# Fitting a minibinder to an acidic, partly nonpolar face of a thioredoxin

The site on this thiol-disulfide isomerase/thioredoxin from Allomuricauda pacifica mixed methionine and isoleucine side chains with aspartates and glutamates. The chemical problem for a 65-residue minibinder was to cover the greasy parts without stripping water from carboxylates and leaving them unpaired. All structures and binding effects here were computed, not measured in a laboratory.

Target sequence: MFCLSTFTGVCQDYNQEITMENGKKFMVGKITEEGLNNEPYQTWFKNGYESYMVDEQITKMFKKSLKKHDVKLFLGTWCGDSKREVPRVLKILKKCEFPKSQLEIVALDRRKEHYKKSPTGEEKGWSIVKVPTIIFLKDGKEVNRIVESPIESLEEDMAQILLDKPYTPNYAHLSKTK

Starting binder: MTEEERRRAAREELRRELEAFLATLPPSFDPWKVSQNPANPAAERIMALRRKIFKAGFTLKEILQ

Predicted structure:
Amino acid sequence: MFCLSTFTGVCQDYNQEITMENGKKFMVGKITEEGLNNEPYQTWFKNGYESYMVDEQITKMFKKSLKKHDVKLFLGTWCGDSKREVPRVLKILKKCEFPKSQLEIVALDRRKEHYKKSPTGEEKGWSIVKVPTIIFLKDGKEVNRIVESPIESLEEDMAQILLDKPYTPNYAHLSKTK
Amino acid sequence: MTEEERRRAAREELRRELEAFLATLPPSFDPWKVSQNPANPAAERIMALRRKIFKAGFTLKEILQ
């Protein structure tokens, strides 16, 4: 891959957007939370973010442990489950004062030939079978993940994972998610 | 009393408390979705009960089984 060979155009590291023939847009590759505050994503993102009530009594139980982890968040800006959960996850992380430097957000393609892939390959090796998928890592190793939707609630599921209690993610039989 | 018997008794008490509260609500009420719908008037009470269950070392699923 040669970023220098693309200087007849634009080399974009974050918030890459694809426009389909029908005019619909979606993001691919690494993104920032700020990228979701632009059209056409801001309506579902802002509405979900502002309306969600974070259970701070639960987040206080895991906040210290969370800060010792890296988080990978895989999503589809076209996916209803991602539109529901992603604003909530990001609000929880904000309430926990989670460092942005420890958070990686990756948007995956909706097109048949590239389905659930990123053009720069961040999903490779992580067995992303559904979106959203939230992976918690400690010292470079996966601790556990939340897949598609929480089993109890985002806060309760995160507490199970981050306090080292038993947790089996959705779709565990399809991948190595131990 | 053994630790296992103590844990079983605690689970049974939490189950009874949860079921008594749920009995005051419509049968279609979903205790997993209350924290995601804060406009529901039962939301704060069921969320407090879920926290009590969680802090006691159980999940809502374990109690309702």
């Amino acid at each position: 891959m040669f970023c220098l060979s693309t200087f007849t155009g634009v080399c974009q590291d974050y918030n890459q957007e694809i426009t389909m023939e029908n005019g619909k847009k979606f993001m691919v590759g690494k993104i920032t939370e700020e990228g979701l505050n632009n059209e056409p994503y801001q309506t579902w993102f802002k509405n979900g973010y502002e309306s969600y009530m974070v259970d701070e009594q639960i987040t206080k139980m895991f906040k210290k442990s969370l800060k010792k982890h890296d988080v990978k968040l895989f999503l589809g800006t076209w996916c209803g489950d991602s539109k529901r959960e992603v604003p909530r996850v990001l609000k929880i992380l904000k309430k926990c004062e989670f460092p942005k430097s420890q958070l990686e957000i990756v948007a995956l393609d909706r097109r048949k030939e590239h389905y659930k892939k990123s053009p720069t390959g961040e999903e490779k090796g992580w067995s992303i079978v559904k979106v959203p998928t939230i992976i918690f890592l400690k010292d470079g190793k996966e601790v556990n993940r939340i897949v598609e939707s929480p089993i109890e609630s985002l806060e309760e599921d995160m507490a199970q994972i981050l306090l080292d209690k038993p947790y089996t993610p959705n779709y565990a039989h399809l991948s190595k998610t131990k | 009393m053994t630790e296992e018997e103590r844990r079983r008794a605690a689970r049974e008490e939490l189950r009874r408390e949860l079921e008594a509260f749920l009995a005051t609500l419509p049968p279609s009420f979903d205790p997993w979705k209350v924290s995601q719908n804060p406009a529901n008037p039962a939301a704060e009470r069921i969320m407090a009960l879920r926290r009590k269950i969680f802090k006691a070392g159980f999940t809502l699923k374990e109690i309702l089984q």

In the starting model, the binder's helix 2 laid Arg50, Arg51, Phe54 and Lys55 against the target. The preceding loop reached target Met53, and the start of helix 3 hydrogen-bonded through its backbone to target Glu152. Each variant was built on the best design so far, the working design, and compared with it.

## Helix 2 and its flanking loops

There was reason to expect that S28N with M47R made binding stronger. Binder position 28, in a loop, had no steady target contact either way. On helix 2, Met47 had only grazed target Asp55, whereas Arg47 lay against target Met53. Arginine's long stem and positive tip plausibly suited this acidic neighborhood, though neither replacement was tested alone. Both entered the working design.

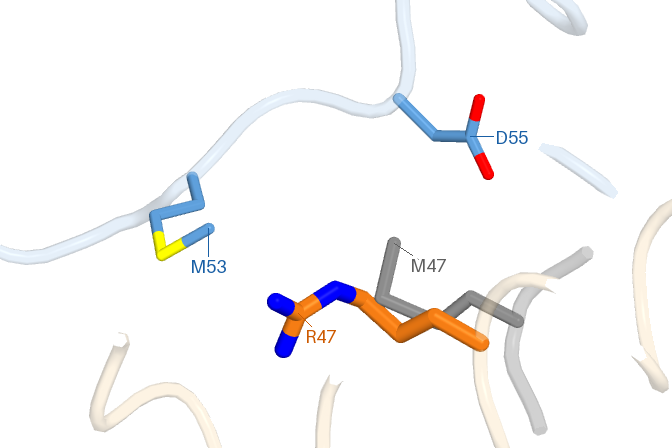
M47R beside target Met53 and Asp55, with the old side chain gray, the new one orange and target residues blue. Only one of the repeated predictions is pictured each time, with dashes for its possible hydrogen bonds; the text counts only contacts that most of the models share.

In the variant with R51H and T59R, predicted binding was about as strong as in the working design. Binder His51 still touched target Asp55, Gln57 and Ile58, but traded arginine's salt bridge to Asp55 for hydrogen bonds to Asp55 and Gln57. In the loop after helix 2, Thr59 had rested on target Glu152; Arg59 also reached Gln160 and formed a salt bridge with Asp157. A loss and a gain may have cancelled. The pair was not kept.

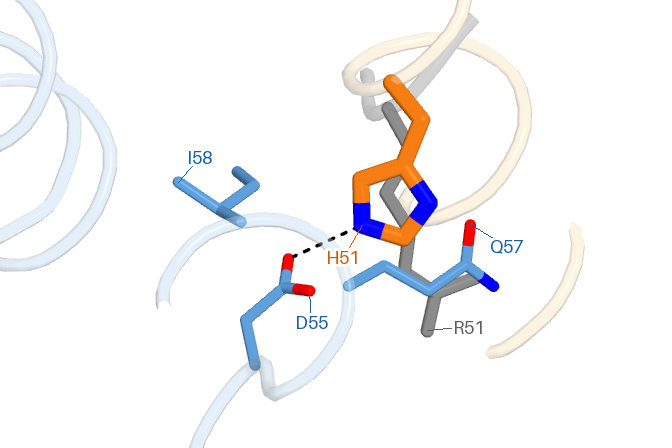
R51H with target Asp55, Gln57 and Ile58.

If Q36Y and R51D were made, the binder was predicted to bind far worse. Binder Gln36 had lain against target Tyr52 and hydrogen-bonded to the Met53 backbone, while Arg51 had paired with target Asp55. The variant had no reliable bound structure and was dropped. A carboxylate facing Asp55 would be repelled, but the bulky tyrosine could also have contributed.

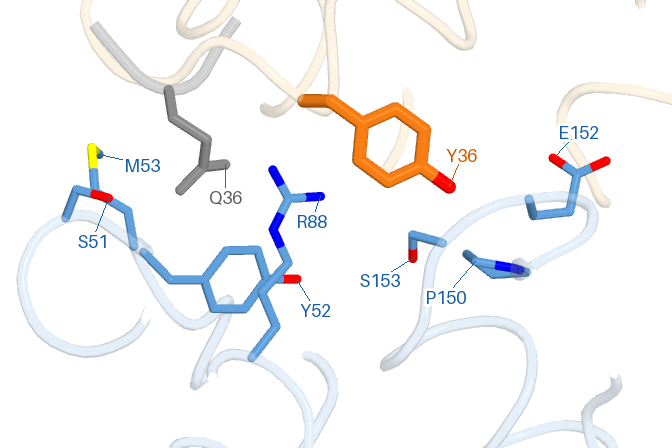
Q36Y laid onto the earlier design's pose, near target residues including Tyr52, Met53 and Arg88.

## The nonpolar patch and its acidic rim

What N40D and F54L did, basically, was boost predicted binding. Binder loop position 40 made no steady contact before or after. Phe54 had covered target Met61, Glu156, Ala159 and Gln160; Leu54 reached Ile58 while staying on Met61, Glu156 and Ala159. Binder Thr59, meanwhile, lost its packing on target Glu152. A branched aliphatic side chain may have fitted the patch better than a flat ring, although Asp40 could share the credit. Both were carried forward.

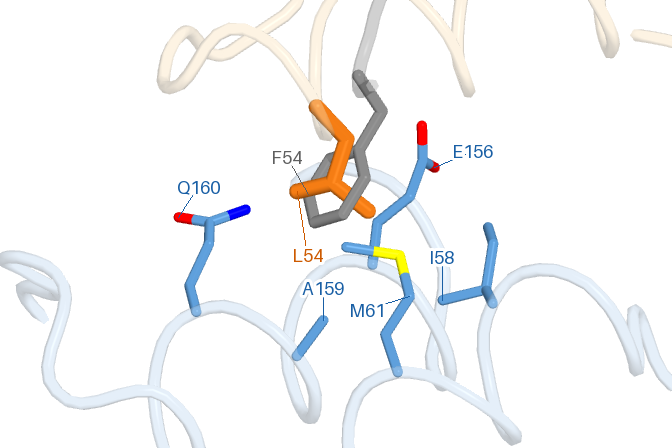
F54L among target Ile58, Met61, Glu156, Ala159 and Gln160.

T59R alone appeared, in the calculation, to render the binder more potent at binding the target. Thr59 now only brushed target Glu152 and Gln160, whereas Arg59 settled against Gln160, and neighboring binder Leu60 gained packing on Glu152. Greater reach and a positive charge near the acidic rim probably both helped. Arg59 joined the working design.

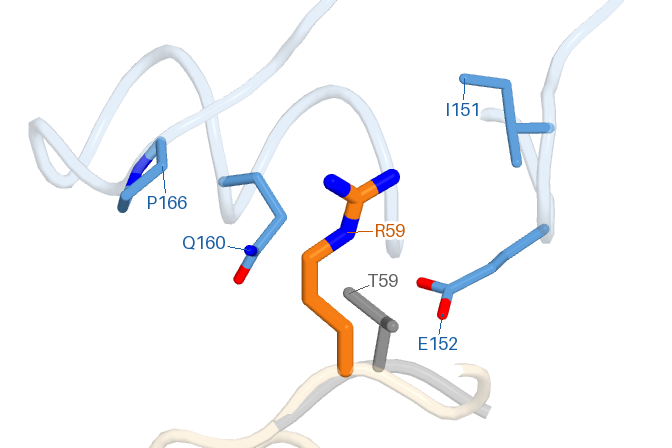
T59R with target Ile151, Glu152, Gln160 and Pro166.

With R51H and L60I, affinity was expected to fall sharply, and the pair was set aside. No dependable complex emerged. Histidine gave up the arginine that paired with target Asp55, while isoleucine put a branch next to the backbone where binder Leu60 had hydrogen-bonded to and packed on target Glu152. His51 had been tolerated earlier, which cast suspicion on Ile60, but the background had since changed.

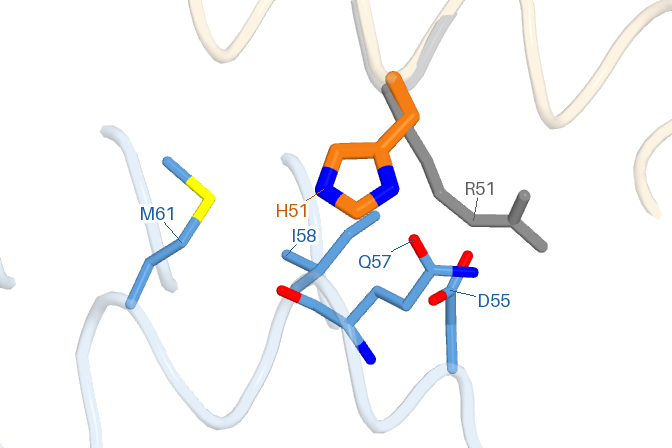
R51H laid onto the earlier design's pose, with target Asp55, Gln57, Ile58 and Met61.

## The margins of the interface

There was reason to expect much weaker binding from A43Y with K55Q, both on helix 2. Binder Ala43 had no steady contact, and Tyr43 reached target Met53. Gln55 lay on target Met61 as lysine had, but without the charge, and binder Leu60 lost its packing on target Glu152. Touching more of the target was evidently no guarantee of improvement. Neither replacement was kept.

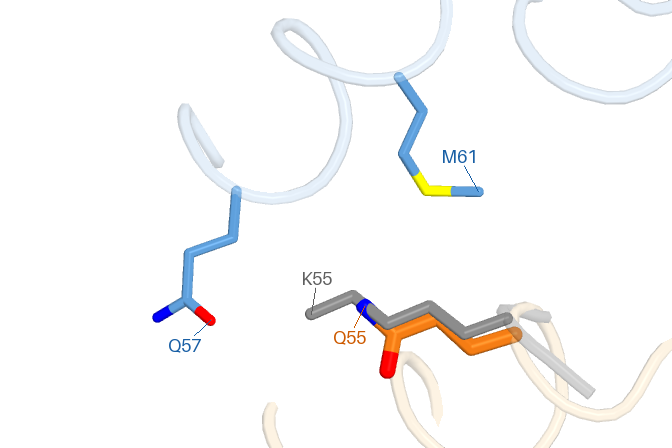
K55Q beside target Gln57 and Met61.

In the variant with V34L and I46Y, predicted binding was far weaker than in the working design. Neither binder Val34, in the loop, nor Ile46, on helix 2, had steadily touched the target, and the variant could not be placed with confidence. Larger side chains may have disturbed the binder's own packing. It was discarded.

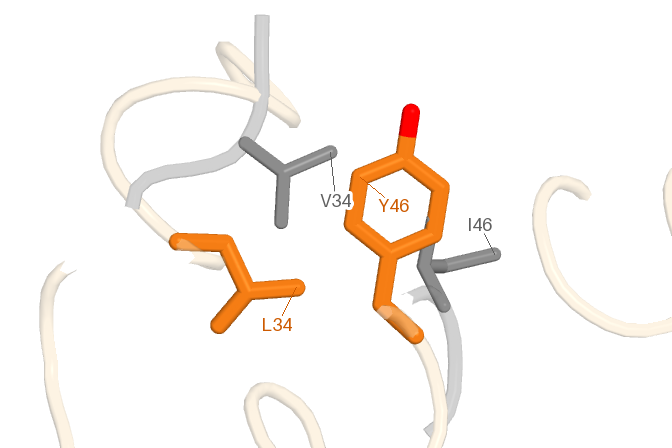
V34L and I46Y, with no target residue close enough to be drawn.

If A9Q and I46Y were made, the binder was expected to bind much worse. Binder Ala9, on helix 1, also lacked steady target contact, and again no trustworthy pose resulted. Tyr46 was common to this variant and the previous one, making it the likelier cause, though it was never isolated. The working design stood.

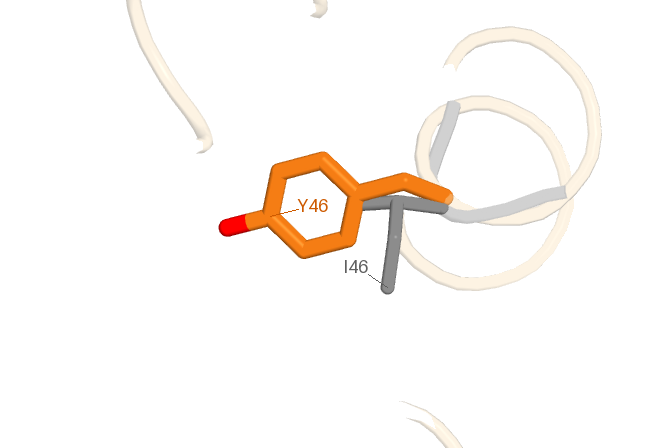
I46Y, with no target residue near enough to show.

What V34L did by itself was reduce predicted binding. Where binder Val34 had no steady contact, Leu34 just skimmed target Ser153 and Glu156. Extra hydrocarbon offers little to such polar neighbors and may have shifted the loop. The loss was milder than with Tyr46 present, and valine stayed.

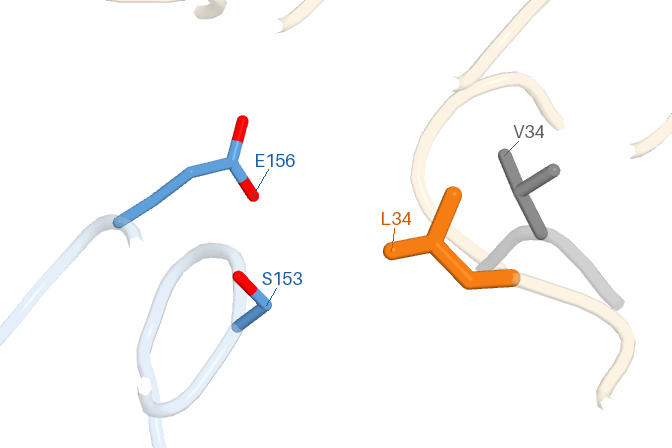
V34L near target Ser153 and Glu156.

A43Y alone rendered the modelled binder far less potent at binding the target. Binder alanine had sat clear of the target, and with tyrosine no convincing complex formed. Since Tyr43 had reached target Met53 in the earlier pair, the ring may have crowded that edge of the site. Ala43 was retained.

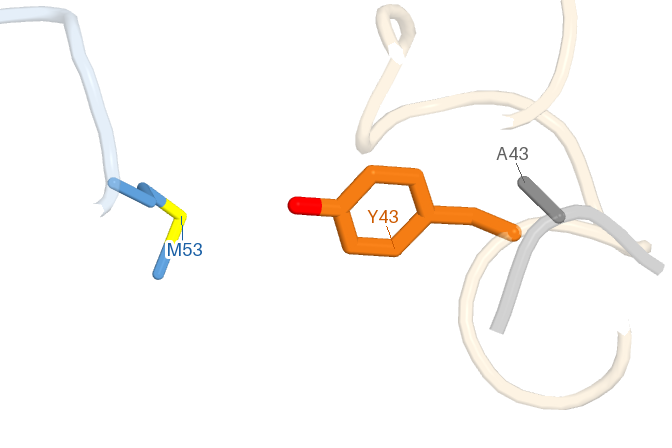
A43Y laid onto the earlier design's pose, beside target Met53.

## The contact face of helix 2

With K55Q alone, affinity was predicted to drop steeply. Both lysine and glutamine packed on target Met61, so the contacts did not explain the result. Lysine's charge may have mattered over a longer range, given the acidic site. Either half of the A43Y and K55Q pair was thus enough for a large computed loss, and Lys55 stayed.

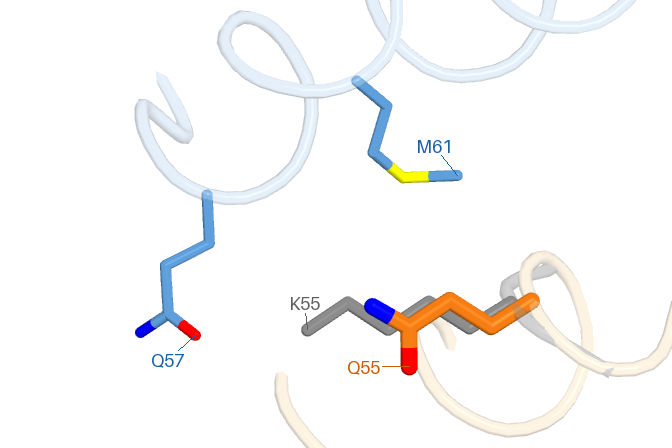
K55Q with target Gln57 and Met61.

There was reason to expect that L54F with K55L made binding far weaker. Binder Phe54 missed target Ile58, which leucine had reached, while Leu55 still lay on target Met61. Elsewhere, binder Arg47 regained target Met53, but Gln36, Arg50 and Arg51 lost their packing on target Met53, Glu156 and Ile58, respectively. The outcome fitted a preference for leucine at 54 and charge at 55, without separating them. The variant was dropped.

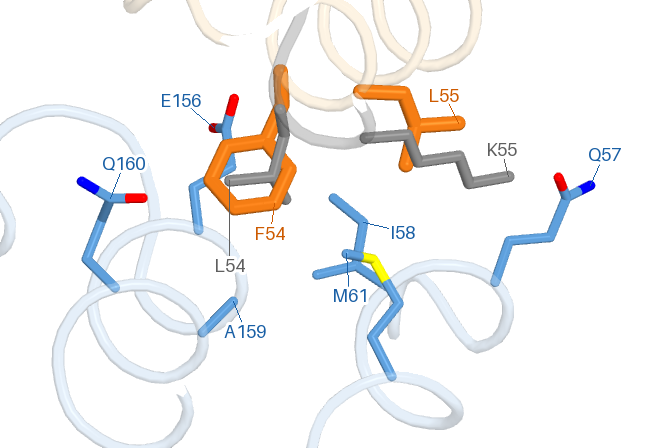
L54F and K55L facing target Gln57, Ile58, Met61, Glu156, Ala159 and Gln160.

In the variant with R47K and R51V, computed binding was much weaker than in the working design. No credible pose was found. Binder Arg47 had no steady contact by then, and lysine preserved its charge. Valine could neither pair with target Asp55 nor match the reach of Arg51 across Gln57 and Ile58, so it was the more probable cause. Both arginines remained.

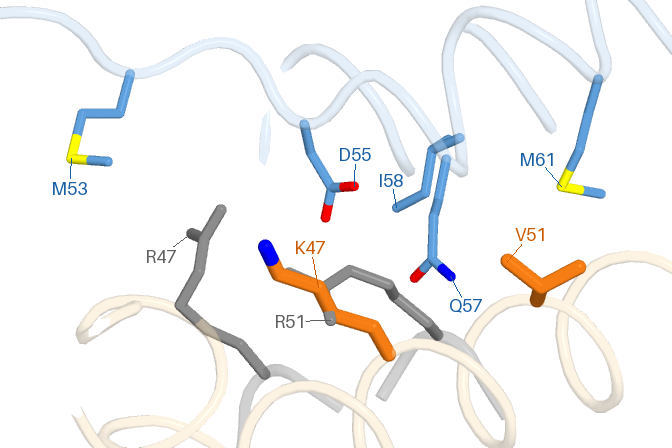
R51V and R47K near target Met53, Asp55, Gln57, Ile58 and Met61.

## Helix 1 and the following loop

If E19R and K33R were made, the binder was predicted to bind better. Neither binder position, 19 on helix 1 or 33 in the loop, steadily touched the target before or after, so contacts offered no explanation. E19R made the binder more positive, which might have suited the acidic site. Both entered the working design.

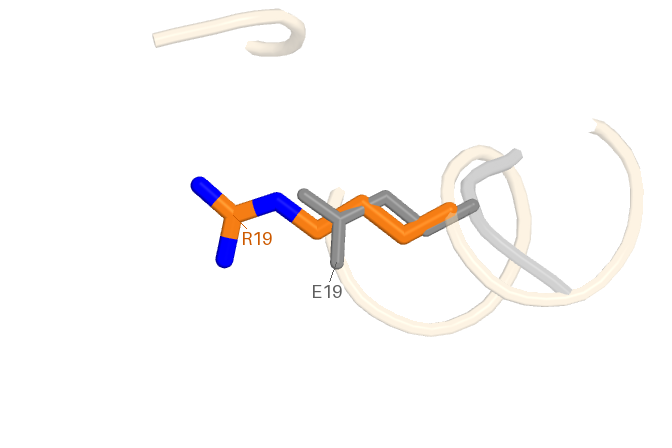
E19R, with no target residue close enough to be drawn.

What Q36H and K61F did was reduce predicted binding. Binder His36 still rested on target Tyr52 and Met53 but lacked glutamine's hydrogen bond to the Met53 backbone. On helix 3, Phe61 only grazed target Glu152, as lysine had, and removed a positive charge. Binder Trp32 gained packing on target Ile151, apparently without making up the difference. The pair was not kept.

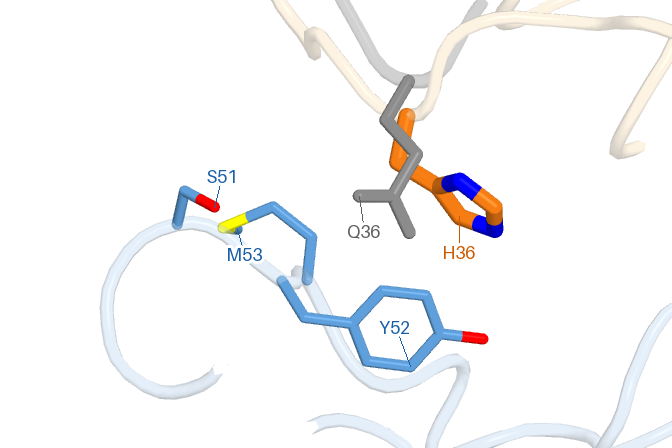
Q36H beside target Ser51, Tyr52 and Met53.

## The whole interface

The best design carried E19R, S28N, K33R, N40D, M47R, F54L and T59R. Its interface was modelled with confidence, and it was predicted to bind far better than the starting design.

Final binder: MTEEERRRAAREELRRELRAFLATLPPNFDPWRVSQNPADPAAERIRALRRKILKAGFRLKEILQ

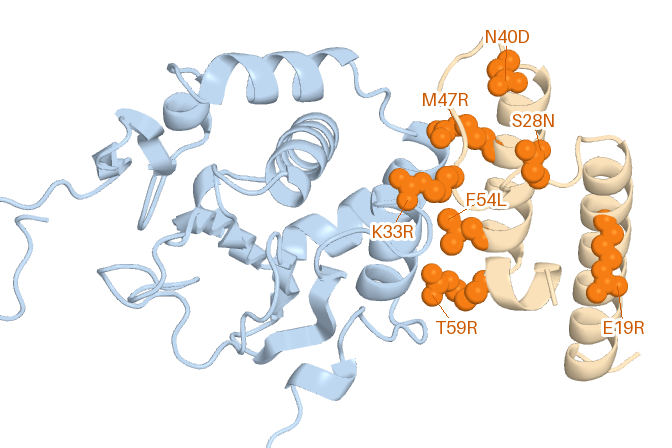
The final complex, with the target pale blue, the binder pale orange and side chains that differ from the start as orange spheres.

The predictions favored an aliphatic center ringed by long, positive side chains. Binder Leu54 covered target Ile58, Met61 and Ala159, with Lys55 alongside on Met61. Binder Arg51 paired with target Asp55, Arg50 with Glu156, and Arg59 with Glu152 and Asp157. At the edges, binder Gln36 hydrogen-bonded to the target's Met53 backbone, Pro38 packed on Met53, and Leu60 held Glu152 through both a backbone hydrogen bond and packing. Arg50 and Pro38 were never varied, so their roles rested on the modelled structure alone.

The clearest things to avoid, by these predictions, were extra bulk at binder positions 34 and 43 and a neutral side chain at 55. Variants with an acidic or short nonpolar residue at 51, an aromatic ring at 36 or 46, or isoleucine at 60 were also disfavored, though those replacements were only seen in pairs.